Side-chain swaps in a minibinder against a bacterial four-helix bundle protein

The target was a four-helix bundle protein from bacteria, and the sequence used may represent one domain of it.

Target sequence: MQNDECGMQRGSMEQKRDILERTKAFALRIIRLYSALPQKTEAQVLGKQVLRSGTSVGAQLREGKRSRSDVEMISKTESALQELEETAYWLELLAESGIVKAELLADLQRETDELTAILVTSVKTLKSRKAK

The site lay mainly along two helical stretches of the target, with a mixture of aliphatic, aromatic and charged side chains. The binder was a helical minibinder of 86 residues.

Starting binder sequence: MSKEEQFRAALDEIGEELEKSGNEKSIELYQRKARRAIRRLEKTKGSPEKDAVAFMVVILKAIKKVFSKFPNVTKIVDKYIKKLQQ

Backbone model:
Amino acid sequence: MQNDECGMQRGSMEQKRDILERTKAFALRIIRLYSALPQKTEAQVLGKQVLRSGTSVGAQLREGKRSRSDVEMISKTESALQELEETAYWLELLAESGIVKAELLADLQRETDELTAILVTSVKTLKSRKAK
Amino acid sequence: MSKEEQFRAALDEIGEELEKSGNEKSIELYQRKARRAIRRLEKTKGSPEKDAVAFMVVILKAIKKVFSKFPNVTKIVDKYIKKLQQ
């Protein structure tokens, strides 16, 4: 079935332009994960942590964008990177501890890594502009 | 011994056990995981003790699963989980 691939070539170009929408979609996926977690204490404690860190990524970027300041945007993008690192850790723990089947987290872990790579590049670009 | 001290002792003991194995790939992987665990624990200072212990237990269970081919690591993990939950 080839219809599912019609957006593949555009996805990387459009994803850079739509980072705020992509991190919002990411936050919604984190919320769905949280809602599906078992009621056990360990799952709920880790779930609250991943909920906070995963939803903060887009919030940090939106704060930086609203400032219209490269200095503030760099600061908020670096904060978002810290939140992505934290999110990756909580997802890794949920999988490795057996609280969530690893296959159910694979796509979310991949998106976490992709967003990290995008934001690393964004910081480099912003710092390059400011240096001149 | 505080819960944090027990957790740090557990990480040290596991590290020493893995060093004995000579398995450089496992040692490097463990060192990375241990550094991340300590960094996360420090950033969550101020959390209730119950929540901190839950994090420590989940981390030790993850280590047990990832390093399951080292039976002595399993023994160390089980010992410290029992201590932490007392």
């Amino acid at each position: 079935m080839q219809n599912d691939e019609c957006g593949m070539q555009r996805g990387s170009m459009e994803q850079k332009r739509d980072i705020l929408e992509r991190t919002k979609a990411f936050a919604l996926r984190i919320i769905r994960l949280y809602s599906a977690l078992p009621q056990k204490t360990e799952a709920q404690v880790l779930g609250k942590q991943v909920l906070r860190s995963g939803t903060s990524v887009g919030a940090q970027l939106r704060e930086g964008k609203r400032s219209r300041s490269d200095v503030e945007m760099i600061s908020k993008t670096e904060s978002a990177l810290q939140e992505l690192e934290e999110t990756a850790y909580w997802l890794e723990l949920l999988a490795e501890s057996g609280i969530v089947k690893a296959e159910l987290l694979a796509d979310l872990q991949r998106e976490t890594d992709e967003l990290t790579a995008i934001l690393v590049t964004s910081v480099k670009t912003l710092k390059s502009r400011k240096a001149k | 011994m505080s819960k944090e001290e027990q957790f740090r002792a557990a990480l040290d003991e596991i590290g020493e056990e893995l060093e004995k194995s000579g398995n450089e790939k496992s040692i490097e992987l463990y060192q990375r995981k241990a550094r991340r665990a300590i960094r996360r624990l420090e950033k969550t200072k101020g959390s209730p003790e119950k929540d901190a212990v839950a994090f420590m237990v989940v981390i030790l269970k993850a280590i047990k699963k990832v390093f399951s081919k080292f039976p002595n690591v399993t023994k160390i993990v089980d010992k410290y989980i029992k201590k932490l939950q007392q």

One stretch of the target site ran from Thr41 to Arg52, and the other from Glu85 to Ser97, leading into a loop. The binder faced them with its second and third helices. All structures were computed, as was every verdict on whether a swap strengthened, weakened or maintained binding; nothing was measured. Each round made one swap in the parent sequence, meaning the best design up to that point.

Round 1 made V58N in the binder's third helix, and the modelled interface deteriorated sharply. Val58 had rested against target Glu42 and Leu46. The asparagine variant could not be placed reliably on the target, so its contacts were unknown. A polar amide would plausibly be a poor partner for leucine, giving up water without receiving hydrogen bonds in return.

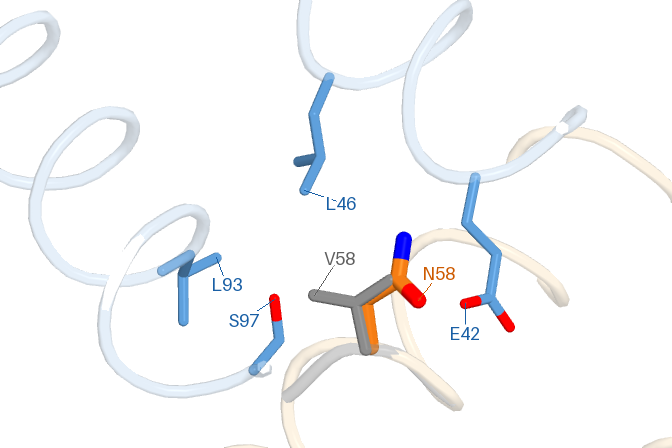
V58N overlaid on the parent's pose near target Glu42, Leu46, Leu93 and Ser97, with the old side chain gray, the new one orange and target residues blue. Each close-up shows one of several predicted models, with close polar atoms joined by dashes; the text follows the consensus of the predictions, so the two can differ.

In round 2, F55D on the same helix caused a large deterioration in the modelled interface. The binder's phenylalanine had lain against target Val45, Leu46 and Trp90, a hydrophobic patch spanning both stretches of the site. No dependable arrangement emerged with aspartate, probably because a small charged group covers little of that patch and is costly to bury.

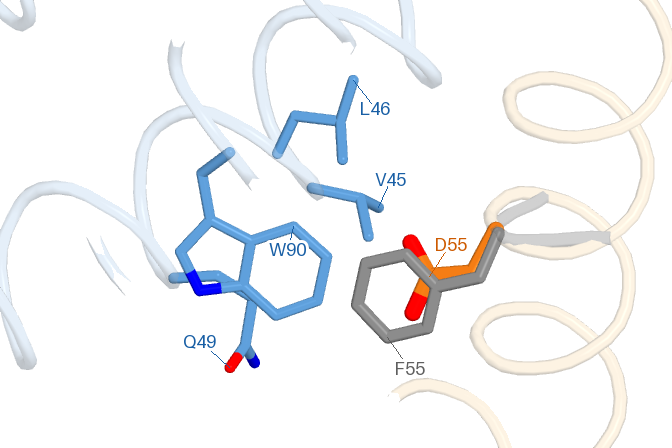
F55D superimposed on the parent's pose, with target Val45, Leu46, Gln49 and Trp90.

Round 3 tried V66R, farther along the third helix. The modelled interface deteriorated greatly. Binder Val66 had leaned on target Glu96, and although arginine could in principle pair with a glutamate, the variant had no trustworthy docked position. The spot may suit a compact side chain more than a complementary charge.

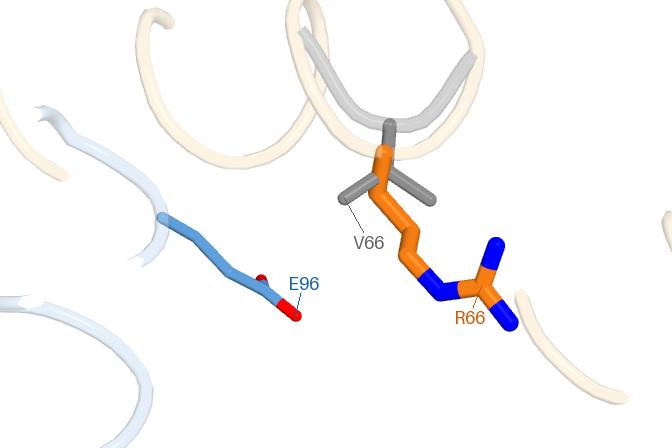
V66R beside target Glu96.

With K33M in the binder's second helix, round 4 saw the modelled interface deteriorate severely. Lys33 had formed salt bridges to target Glu92 and Glu96. Methionine has a similar reach but no charge, and the binder's placement became uncertain, suggesting that the positive charge was what mattered beside this acidic pair.

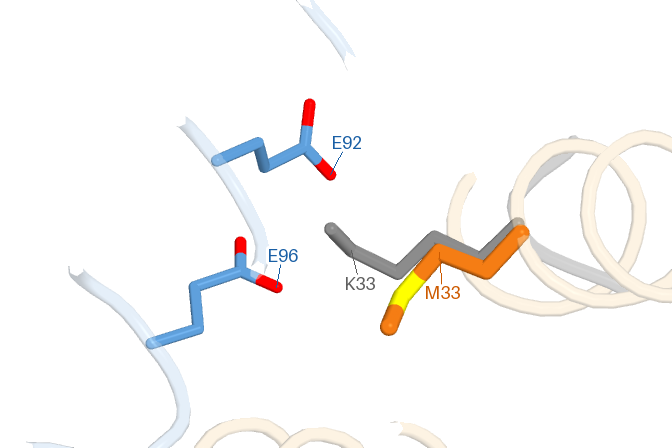
K33M laid onto the parent's pose, alongside target Glu92 and Glu96.

Round 5 put I59R into the third helix, and a steep deterioration of the modelled interface followed. Binder Ile59 had made a nonpolar contact with target Leu93. The arginine variant gave no reliable complex to inspect, but a long, charged side chain was presumably hard to accommodate against that leucine.

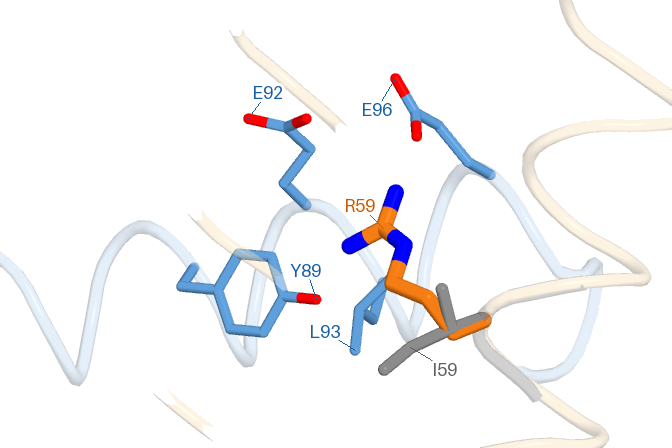
I59R overlaid on the parent's pose, with target Tyr89, Glu92, Leu93 and Glu96.

The swap in round 6 was A62D, also in the third helix, and the modelled interface deteriorated by a wide margin. Binder Ala62 had sat against target Glu96. Aspartate would add both bulk and a like charge there, either of which might explain why no convincing placement was found. The starting design remained the parent sequence.

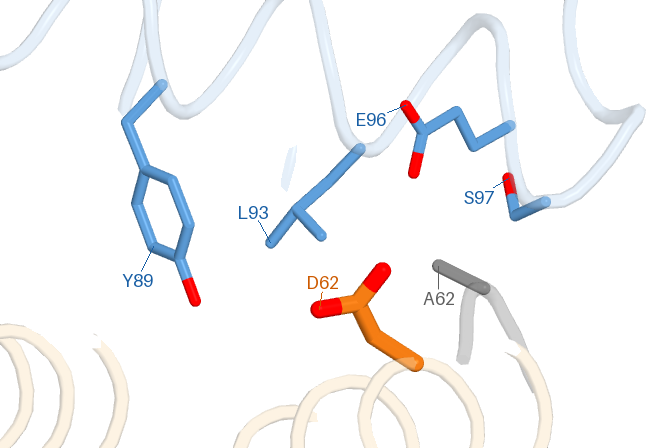
A62D among target Tyr89, Leu93, Glu96 and Ser97.

Round 7 introduced T44F in the second helix, and the modelled interface improved greatly. Threonine had made no consistent contact with the target, whereas phenylalanine reached target Val45 and Trp90. Elsewhere, binder Lys65 gained a hydrogen bond to the backbone of target Ala95, and binder Arg39 lost its salt bridge to target Glu85. The benefit most likely came from the ring covering more of the hydrophobic patch. T44F was carried forward.

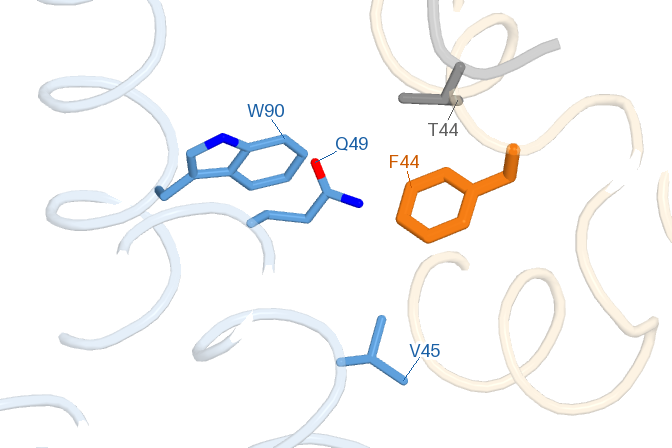
T44F with target Val45, Gln49 and Trp90.

R40D, in the second helix, left the modelled interface essentially unchanged in round 8. Binder Arg40 had touched target Tyr89 and formed a salt bridge with Glu86, while aspartate lay against Tyr89 and hydrogen-bonded to it. Binder Arg36 lost its bridge to target Glu92 and binder Phe44 lost contact with target Trp90, but binder Lys43 also escaped the nearby like charge of target Arg52. These effects may have cancelled, and the arginine appeared dispensable. The swap was not kept.

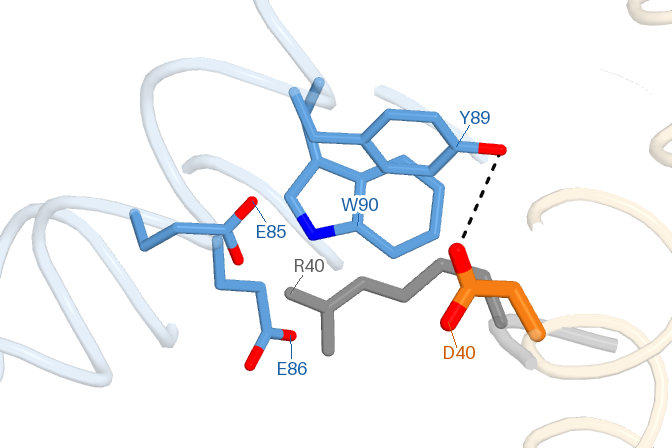
R40D near target Glu85, Glu86, Tyr89 and Trp90.

Round 9 tested I59M, under which the modelled interface deteriorated. Where isoleucine had sat against target Leu93, methionine only grazed Leu93 and Tyr89. Binder Val58 picked up target Ile99, but binder Lys65 lost its contacts with target Ala95 and Glu96. Together with the arginine result, this suggested that the position preferred a compact, branched hydrophobic residue to a long, flexible one. Ile59 stayed.

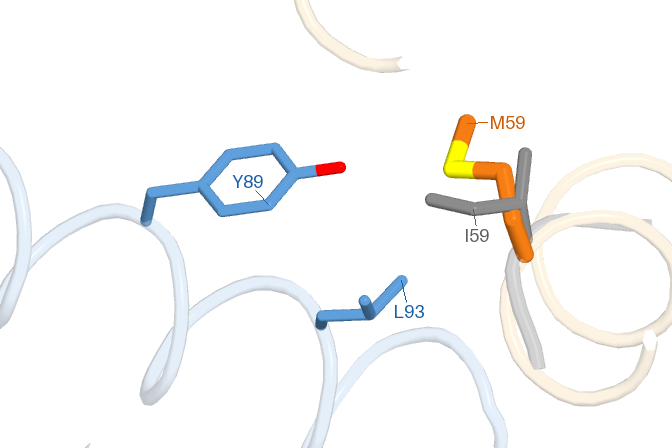
I59M beside target Tyr89 and Leu93.

In round 10 the swap was R36K, in the second helix, and the modelled interface held steady. Lysine kept the arginine's contact with target Tyr89 but dropped the salt bridge to target Glu92. That bridge seemed to contribute little, as is often true of ion pairs exposed to water. The parent sequence retained arginine.

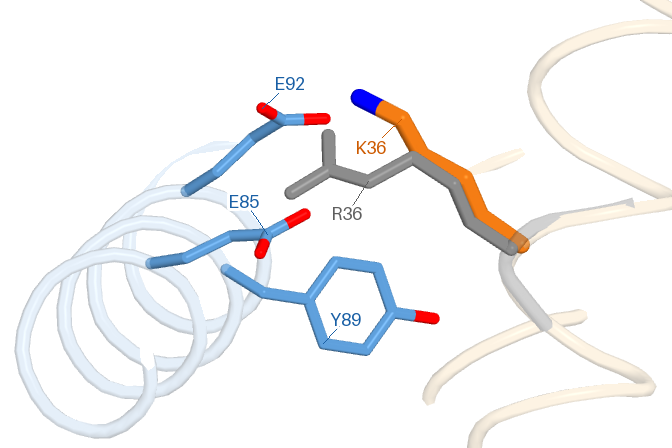
R36K with target Glu85, Tyr89 and Glu92.

Round 11 brought K65N to the third helix and improved the modelled interface. Lysine had hydrogen-bonded to the backbone of target Ala95 and rested on Glu96; asparagine bonded to the backbone of Glu96 instead. Binder Ala62 gained contact with target Ser97, although binder Phe44 lost target Trp90. A shorter polar side chain may have made a backbone bond at less cost in flexibility and let the helix settle closer. K65N joined T44F in the parent sequence.

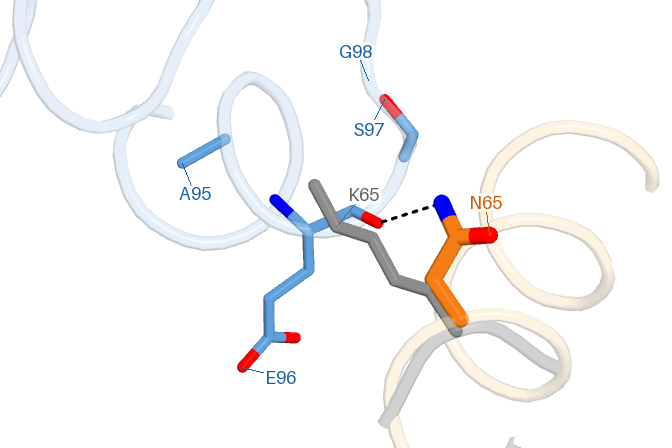
K65N next to target Ala95, Glu96, Ser97 and Gly98.

N65T followed in round 12, with no appreciable change in the modelled interface. Threonine preserved the hydrogen bond to the backbone of target Glu96. Contact with target Ser97 passed from binder Ala62 to Lys61, and binder Val58 reached target Leu93. Either short polar residue apparently served, and asparagine was retained.

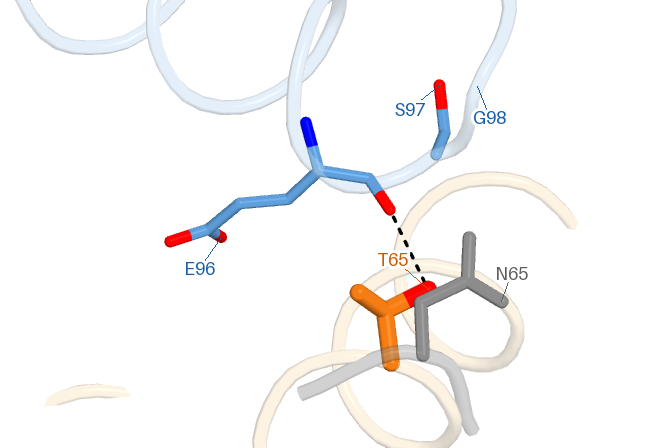
N65T next to target Glu96, Ser97 and Gly98.

Round 13 made R40A in the second helix, and the modelled interface improved. In this parent sequence, Arg40 had formed salt bridges to target Glu85 and Glu86 and touched Tyr89. Alanine kept only the tyrosine contact, but other binder residues gained: Arg39 paired with target Glu85, Lys43 met target Trp90, and Phe55 met target Leu46. Removing the long side chain probably let its neighbors fit better. Aspartate had also been shorter, but its charge near the target's glutamates may have offset that advantage. R40A was carried forward.

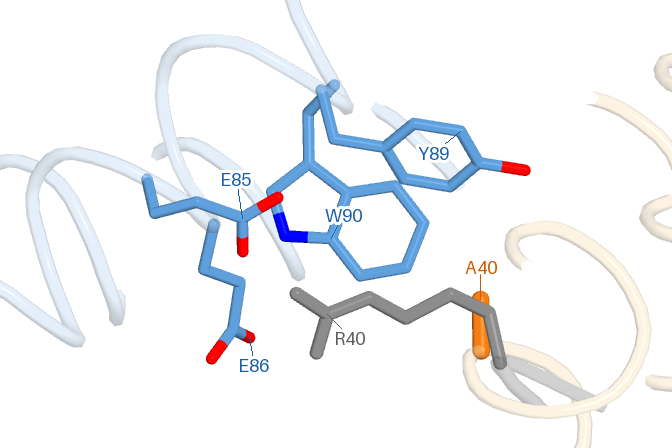
R40A near target Glu85, Glu86, Tyr89 and Trp90.

After F55I in round 14, the modelled interface was about as good as before. The binder's phenylalanine had contacted target Leu46, Trp90 and Leu93, whereas isoleucine contacted Val45 and Leu46. Binder Ala54 shifted from target Thr41 to Val45, binder Val58 shifted from target Leu46 to Leu93, and binder Lys43 left target Trp90. Set against the aspartate result, this implied that hydrophobic character mattered more here than an aromatic ring. Phe55 remained.

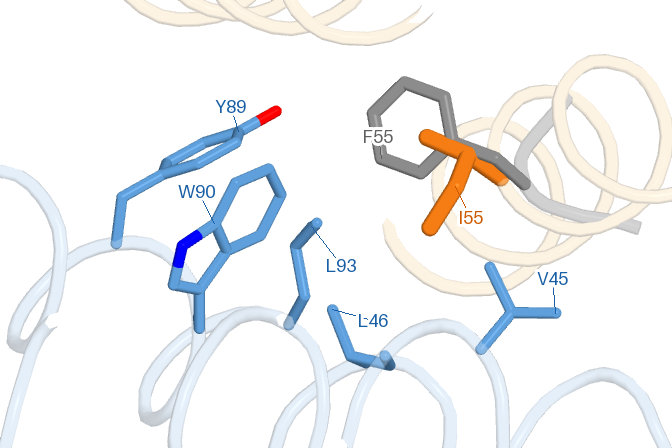
F55I among target Val45, Leu46, Tyr89, Trp90 and Leu93.

Round 15 tried V58I, and the modelled interface neither improved nor deteriorated. Isoleucine lay against target Glu42 and Leu46 just as valine had, while binder Ala54 lost touch with target Thr41. The position that had not tolerated asparagine seemed to accept a slightly larger nonpolar side chain without profiting from it, and valine stayed.

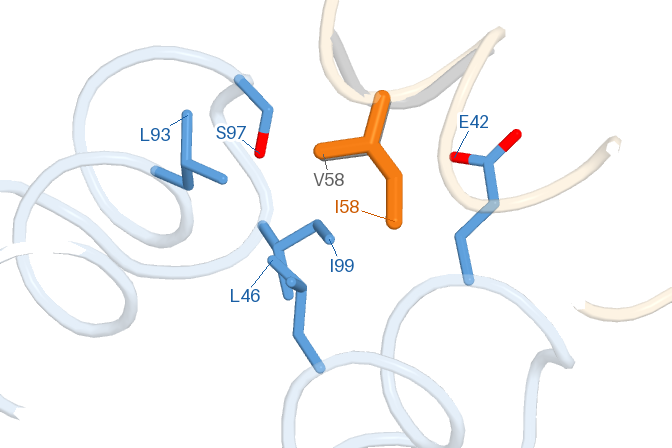
V58I with target Glu42, Leu46, Leu93, Ser97 and Ile99.

In round 16, K50T near the start of the third helix left the modelled interface much the same. Both lysine and threonine only brushed target Thr41, so the position was probably too peripheral to matter much. Binder Phe55 lost its contact with target Leu46 at no evident cost. The swap was not adopted.

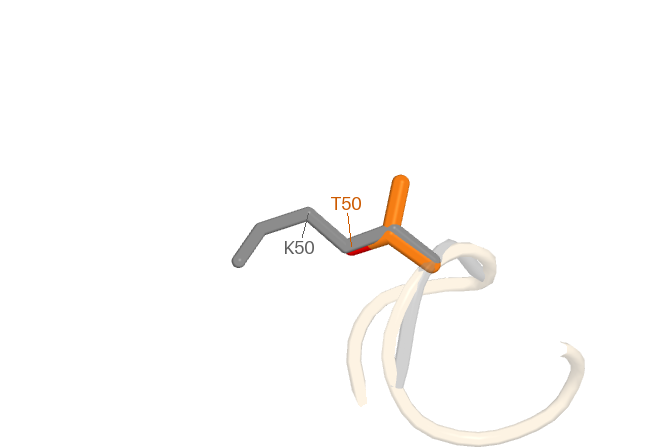
K50T on the binder, with no target residue close enough to be drawn.

The best design overall was the parent sequence established in round 13, carrying R40A, T44F and K65N. Its modelled interface was greatly improved over that of the starting design and was predicted with confidence.

Final binder sequence: MSKEEQFRAALDEIGEELEKSGNEKSIELYQRKARRAIRALEKFKGSPEKDAVAFMVVILKAIKNVFSKFPNVTKIVDKYIKKLQQ

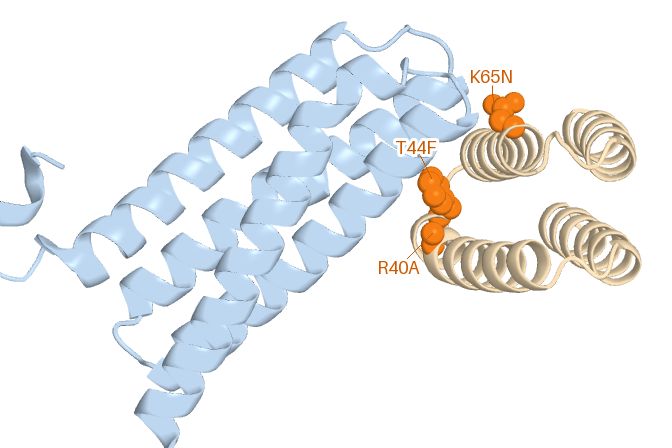
The whole final complex, with the target pale blue, the binder pale orange and the side chains changed by R40A, T44F and K65N as orange spheres.

Against this target, the predictions favored hydrophobic cover over the patch formed by target Val45, Leu46, Trp90 and Leu93. Phenylalanine at binder position 44 gave the largest gain, and in the final model it lay against target Val45 and Gln49. Binder position 55 accepted phenylalanine or isoleucine, position 58 accepted valine or isoleucine, and position 59 did best with isoleucine.

Around that core, the predictions favored a positive charge at binder position 33, facing target Glu92 and Glu96, and small nonpolar residues at binder positions 62 and 66, against target Glu96. They also favored alanine at binder position 40, against target Tyr89, and a short polar residue at binder position 65 that could hydrogen-bond to the target backbone. Binder positions 36 and 50 each tolerated the one alternative tried.

The changes to avoid for predicted binding were polar or charged groups at binder positions 55, 58 and 59, methionine at 59, loss of the charge at 33, aspartate at 62 and arginine at 66. The target's many glutamates did not make every positive residue useful, since the modelled interface improved when binder Arg40 and Lys65 each gave way to a smaller, neutral side chain.